# Side-chain substitutions in a minibinder against a Peribacillus DUF1878 protein

A methionine on one helix of the target, a DUF1878 family protein from Peribacillus, met side chains from two helices of this 79-residue minibinder. Every structure and binding effect here was computed rather than measured, so each is at best an educated guess.

Target sequence: MNQEEKIKELEYELFLLKHAFFKLQASMAPNLKSRYYELLSHGFTEQEVSELDRFFMWVYGTKNYPTKEEMRKKMADIKNMEMEELHIASVKKILLAYQADGVFPVIDFILEDFQNVDVNTEK

Starting binder: PTPEERAIAIFRQAFQALRAKVEAASGDELIELKKQLKEVMMAIMEVYEENPGSDVRIYVALLESAQDSINLADRKLAQ

The two are predicted to dock like this:
């Protein structure tokens, strides 16, 4: 088996694992707030996660807390998407997952501007 | 080793020692240990701020280790 065929097989195995994991999560832990779960659910790459984590470290150091619109723009830029493609509710869900993990204390301050953003529990 | 590498090694040693203390502690000791863990987490973020070109994944792993110990302390306090 050549390297390209091996990679394709690993990608399919990862797809099956993700699918099984999301089914398990929906069945056993529907209210899970986990940073890595939410990043996986939104398809973040390692480089995108690193960029997001660097941004949170930068916000901590500078105290330049983004508005919810700035946070949405930043996250969309990291994902190489248009802002309109990344719903503000999805941005808040990712931030809530980061908050729940506790690793970045700055998230509490960023979320202050999101108090009026509705995250639909059925979406 | 560079000053950054020395700081990272010190943080790893501090977290190992603090983890062991959390495992042995109860009651108000756990509250104090959580405060110490949070202070070390802030120190980690300050070192990264001084070295912003560094691999952020190293710093995130340190922060996760500290948070794991905080989570253990919270679980023990809830018992």
């Amino acid at each position: 088996m050549n390297q390209e065929e091996k990679i394709k097989e690993l990608e399919y195995e990862l797809f099956l694992l993700k699918h099984a994991f999301f089914k398990l999560q929906a069945s056993m832990a529907p209210n899970l707030k986990s940073r890595y779960y939410e990043l996986l659910s939104h398809g973040f790459t390692e480089q995108e996660v690193s960029e997001l984590d660097r941004f949170f470290m930068w916000v901590y150091g500078t105290k330049n807390y983004p508005t919810k619109e700035e946070m949405r723009k930043k996250m969309a830029d990291i994902k190489n998407m248009e802002m309109e493609e990344l719903h503000i509710a999805s941005v808040k869900k990712i931030l809530l997952a980061y908050q729940a993990d506790g690793v970045f204390p700055v998230i509490d301050f960023i979320l202050e501007d999101f108090q009026n953003v509705d995250v639909n529990t059925e979406k | 080793p560079t000053p950054e590498e020395r700081a990272i090694a010190i943080f790893r040693q501090a977290f190992q020692a603090l983890r062991a203390k959390v495992e042995a502690a109860s009651g108000d000791e756990l509250i104090e240990l959580k405060k110490q863990l949070k202070e070390v987490m802030m120190a980690i973020m300050e070192v990264y701020e001084e070295n912003p070109g560094s691999d952020v994944r190293i710093y995130v792993a340190l922060l996760e280790s500290a948070q794991d110990s905080i989570n253990l302390a919270d679980r023990k306090l809830a018992q």

That methionine was target M57, contacted by binder M45 and Y48 from helix 2 and L63 from helix 3. Helix 3 also ran past several charged target residues and a loop formed by G102, V103 and F104. Each candidate was made from the template, meaning the best design at that point, and compared with it.

## Candidate 1: V60->T

Let's talk about V60->T, which badly hurt predicted binding. Binder V60, on helix 3, had rested against target D53 and F104, whereas the threonine version could not be placed reliably. Threonine has nearly the shape of valine, so the likely cost was putting a hydroxyl where a methyl group had been sheltered.

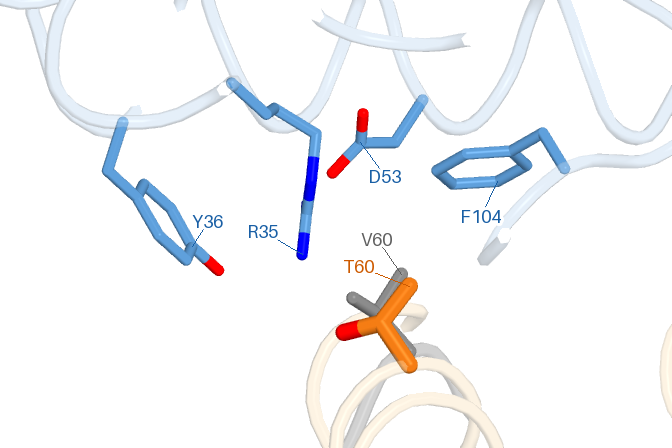
V60->T overlaid on the template's pose, with the old side chain gray, the new one orange, and target R35, Y36, D53 and F104 blue. Only one of the repeated predictions is pictured each time, with dashes for its possible hydrogen bonds; the text counts only contacts that most of the models share.

## Candidate 2: E64->R

With E64->R swapped in, the design ended up a weaker predicted binder. E64, on binder helix 3, had formed a salt bridge with target R35 and a hydrogen bond to Y36, while leaning on Y36 and V103. The arginine variant had no dependable binding arrangement, plausibly because it set a positive charge opposite R35.

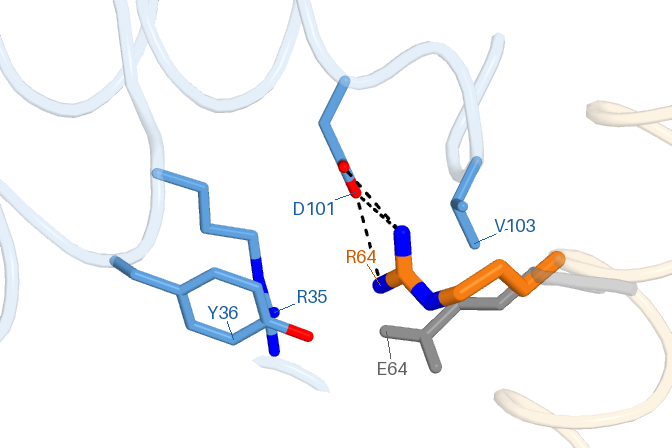
E64->R beside target R35, Y36, D101 and V103.

## Candidate 3: P1->M

Checked in silico, P1->M looked like a wash. The binder's first residue sat in a loop and made no lasting contact with the target as either proline or methionine. The template kept P1.

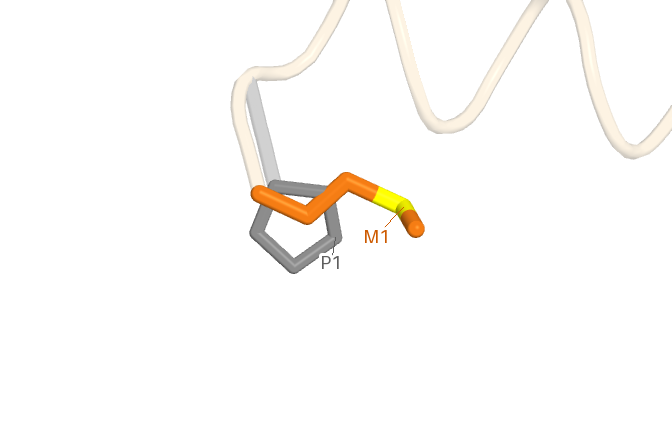
P1->M, with no target residue near enough to draw.

## Candidate 4: V60->Y

Next came V60->Y, which was predicted to hurt binding severely. Valine's contacts with target D53 and F104 gave way to a complex too uncertain to interpret. Tyrosine adds both a large ring and a hydroxyl, so together with threonine it suggested a space suited to something compact and nonpolar.

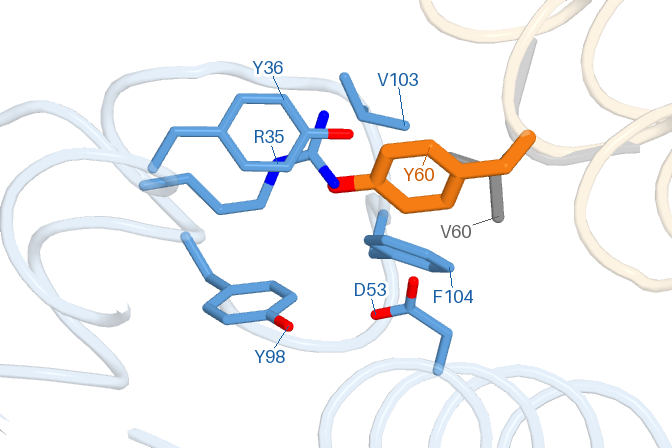
V60->Y superimposed on the template's pose, among target R35, Y36, D53, Y98, V103 and F104.

## Candidate 5: L63->V

Swapping in L63->V left a much weaker binder in the prediction. Binder L63 had reached from helix 3 to target M57 and V103, but with valine no convincing placement emerged. Valine is shorter and less comfortable in a helix, and either property could have contributed.

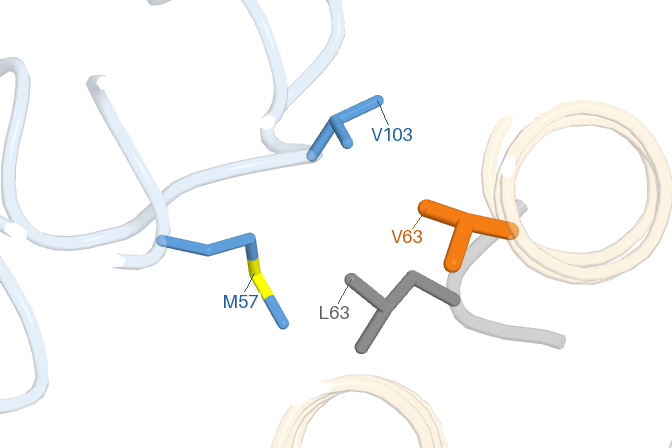
L63->V with target M57 and V103.

## Candidate 6: E64->Y

On computation, E64->Y looked like a major downgrade. Glutamate had tied the binder to target R35 and Y36, while the tyrosine variant's position was uncertain. Tyrosine can form hydrogen bonds, but a bulky neutral ring was probably a poor substitute for a carboxylate facing arginine.

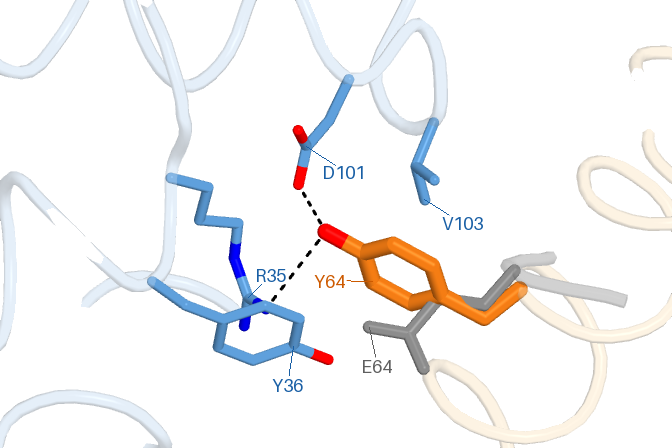
E64->Y near target R35, Y36, D101 and V103.

## Candidate 7: E49->L

Consider E49->L, which helped predicted binding. On binder helix 2, E49 had touched only target G61, whereas leucine lay against both Y60 and G61. Glycine leaves the helix surface exposed, and that surface beside an aromatic ring probably suited a hydrocarbon better than a charge. Elsewhere, binder V60 lost its contact with target F104. This candidate became the template.

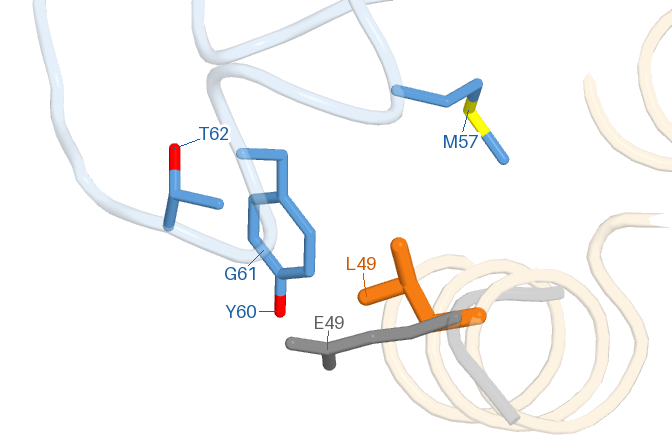
E49->L facing target M57, Y60, G61 and T62.

## Candidate 8: L49->F

With L49->F in place, modelled binding ended up much like the template's. Phenylalanine kept the contact with target G61 but exchanged Y60 for T62, and binder V60 regained target F104. These changes may have balanced out, suggesting room for more than one hydrophobic shape. L49 stayed.

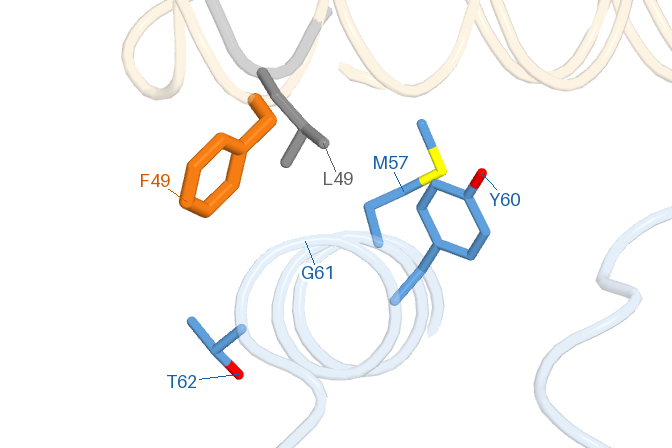
L49->F alongside target M57, Y60, G61 and T62.

## Candidate 9: Q67->E

Tested in silico, Q67->E came out as a large downgrade. In the template, Q67 on binder helix 3 lay against target G102 and V103, while the glutamate variant found no trustworthy fit. The substitution preserved size but added a negative charge, which may have been repelled by nearby target D101 or the loop's backbone carbonyls.

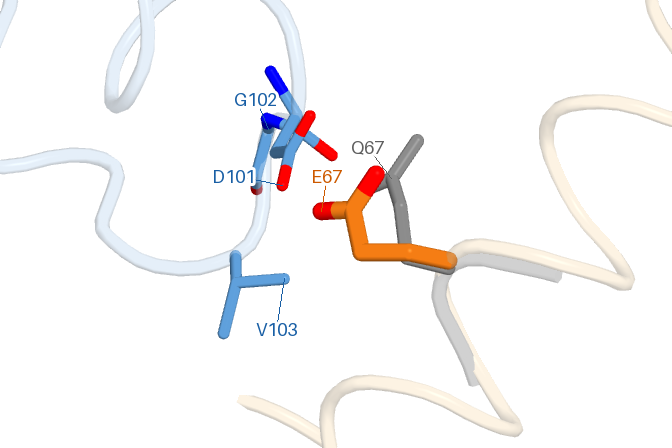
Q67->E laid onto the template's pose, next to target D101, G102 and V103.

## Candidate 10: E46->D

Let's turn to E46->D, which improved predicted binding. Binder E46, on helix 2, had only grazed target Y60, but aspartate formed a hydrogen bond to it. With the charge unchanged, the shorter side chain presumably positioned its carboxylate better. Binder V56 also gained a contact with target M57, while binder E64 lost one with V103. D46 was carried forward with L49.

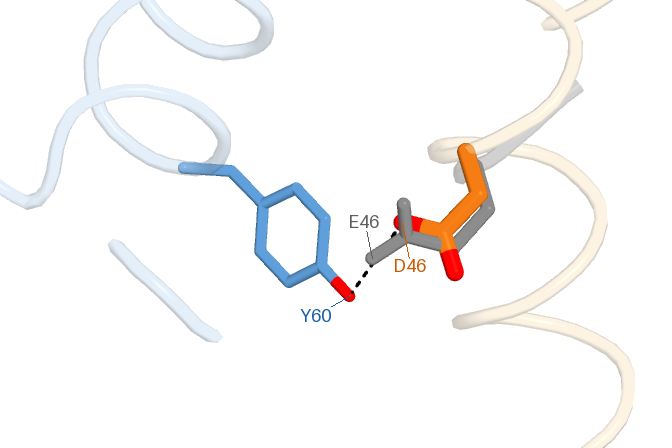
Binder substitution E46->D beside target Y60.

## Candidate 11: V60->A

Putting in V60->A gave a far weaker predicted binder. Valine had pressed against target D53, whereas alanine merely brushed D53, V103 and F104. Binder V56 also lost its contact with target M57. Alanine probably left the space underfilled. With smaller, larger and more polar replacements all faring poorly, the position appeared to need both valine's size and its nonpolar character.

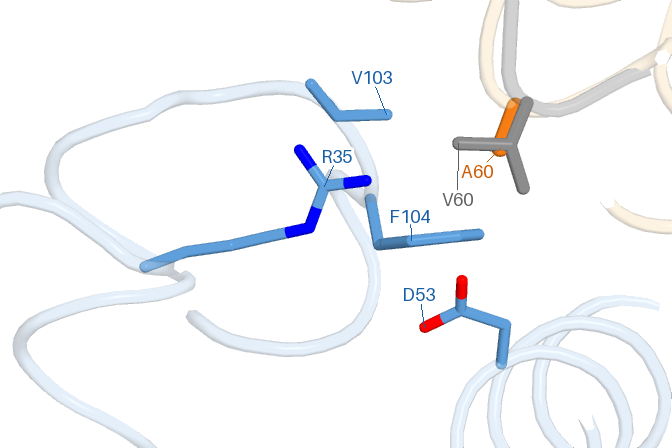
V60->A among target R35, D53, V103 and F104.

## Candidate 12: L63->H

Checked computationally, L63->H looked like a steep downgrade. Binder L63 contacted target V103 in this template, and the histidine variant could not be positioned with any certainty. A flat, polar ring was probably a poor match for valine's methyl groups.

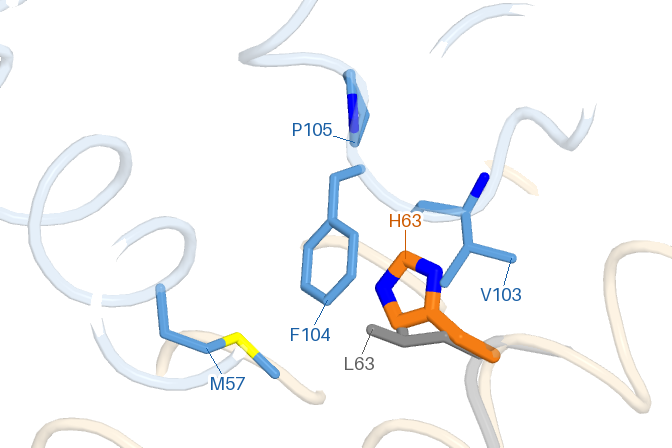
L63->H overlaid on the template's pose, with target M57, V103, F104 and P105.

## Candidate 13: R57->Y

Take R57->Y, which hurt modelled binding. Binder R57, on helix 3, had lain against target E46 and formed a salt bridge with it. Tyrosine made no consistent target contact, so losing that charge pair was the simplest explanation.

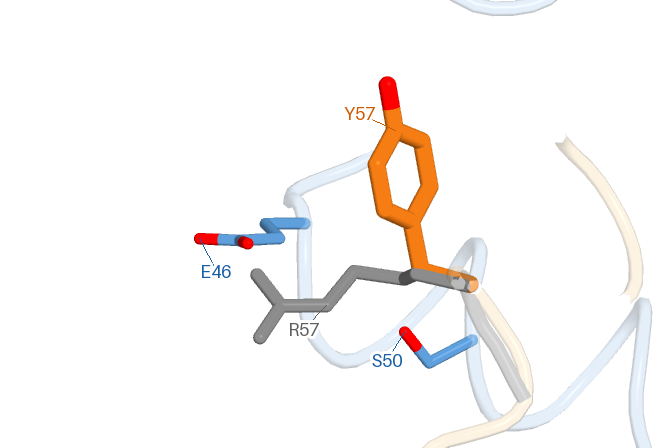
R57->Y near target E46 and S50.

## Candidate 14: E64->L

Once E64->L was swapped in, predicted binding ended up much weaker. Leucine touched target V103 but gave up the salt bridge to R35 and both the hydrogen bond and the packing with Y36. Binder M41 also lost its contact with V103. All three replacements for E64 had removed the carboxylate and fared worse, which pointed to that group as the important feature.

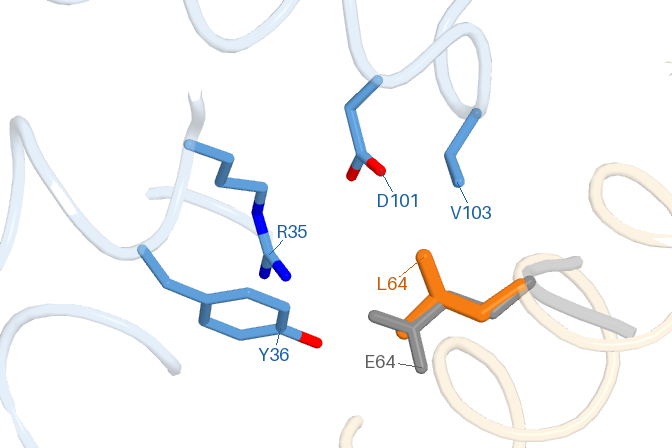
E64->L with target R35, Y36, D101 and V103.

## Candidate 15: V56->I

In silico, V56->I looked like an even trade. At this position on binder helix 3, both side chains contacted target S50, D53, R54 and M57. The extra carbon was apparently tolerated without reaching a new partner, and the template retained V56.

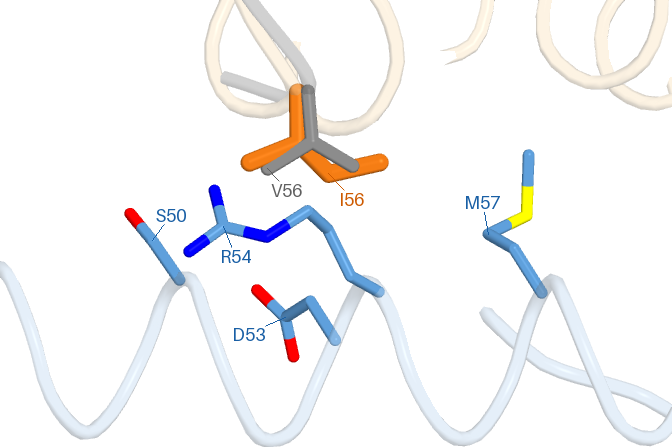
V56->I against target S50, D53, R54 and M57.

## Candidate 16: L63->I

Let's look at L63->I, which reduced predicted binding. Both isomers touched target V103, so the contacts alone did not explain the difference. Isoleucine, like valine, branches close to the backbone, and histidine is flat, so the results at this position could all reflect a preference for leucine's particular shape.

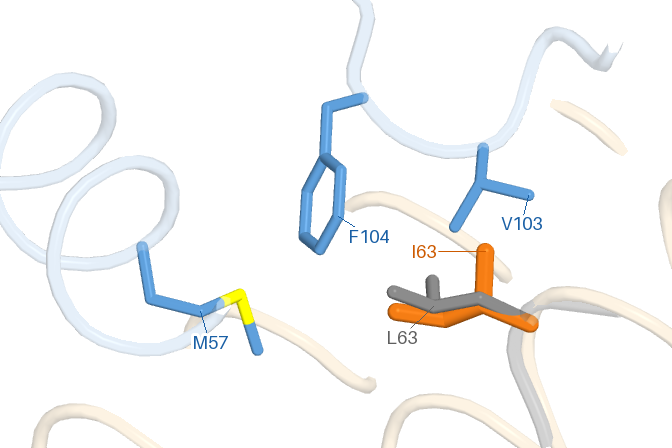
L63->I beside target M57, V103 and F104.

## Candidate 17: F15->L

Swapping in F15->L produced a stronger predicted binder. The position lay on binder helix 1, where neither residue kept contact with the target, leaving no direct explanation at the interface. A change in how the binder's own helices packed was one possibility. L15 was carried forward.

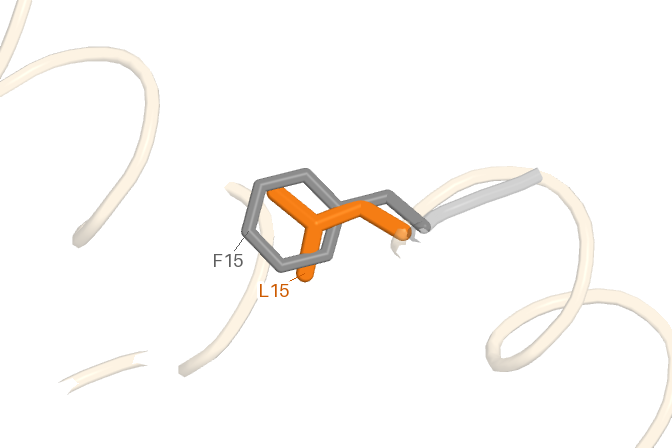
F15->L, with no target residue close enough to appear.

## The best design and what the target favored

Candidate 17 was the best overall. It carried F15->L + E46->D + E49->L and was predicted to bind far better than the starting design, with a confidently modelled interface.

Final binder: PTPEERAIAIFRQALQALRAKVEAASGDELIELKKQLKEVMMAIMDVYLENPGSDVRIYVALLESAQDSINLADRKLAQ

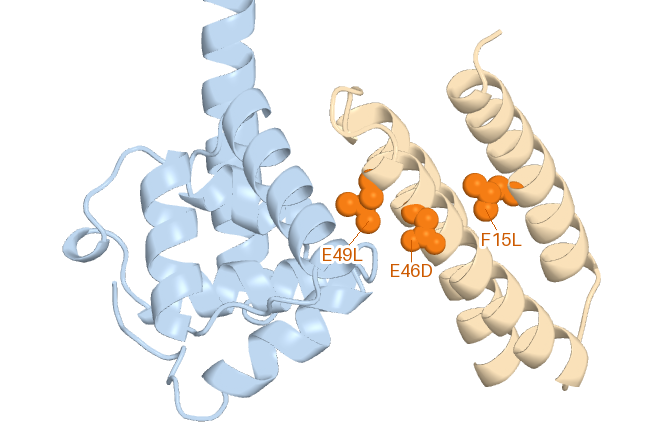
The whole final complex, with the target pale blue, the binder pale orange and the side chains from F15->L + E46->D + E49->L as orange spheres.

On binder helix 3, the predictions favored closely fitted aliphatic residues: valine at 60 against target D53, and leucine at 63 against target V103. Position 56 accepted valine or isoleucine. Around these, they favored glutamate at 64 for target R35 and Y36, arginine at 57 for target E46, and neutral glutamine at 67 beside target G102.

On helix 2, they favored a hydrophobic residue at 49, either leucine or phenylalanine, over target G61, and a short aspartate at 46 to hydrogen bond with target Y60. Binder M41, M45 and Y48 between them covered target M57, Y60, V103 and P105, although their importance was never probed by substitution. Away from the interface, leucine was preferred to phenylalanine at binder position 15.

The predictions argued against shrinking, enlarging or adding polarity to binder V60, reshaping L63, removing the charges that paired R57 and E64 with the target, or placing an acid at 67.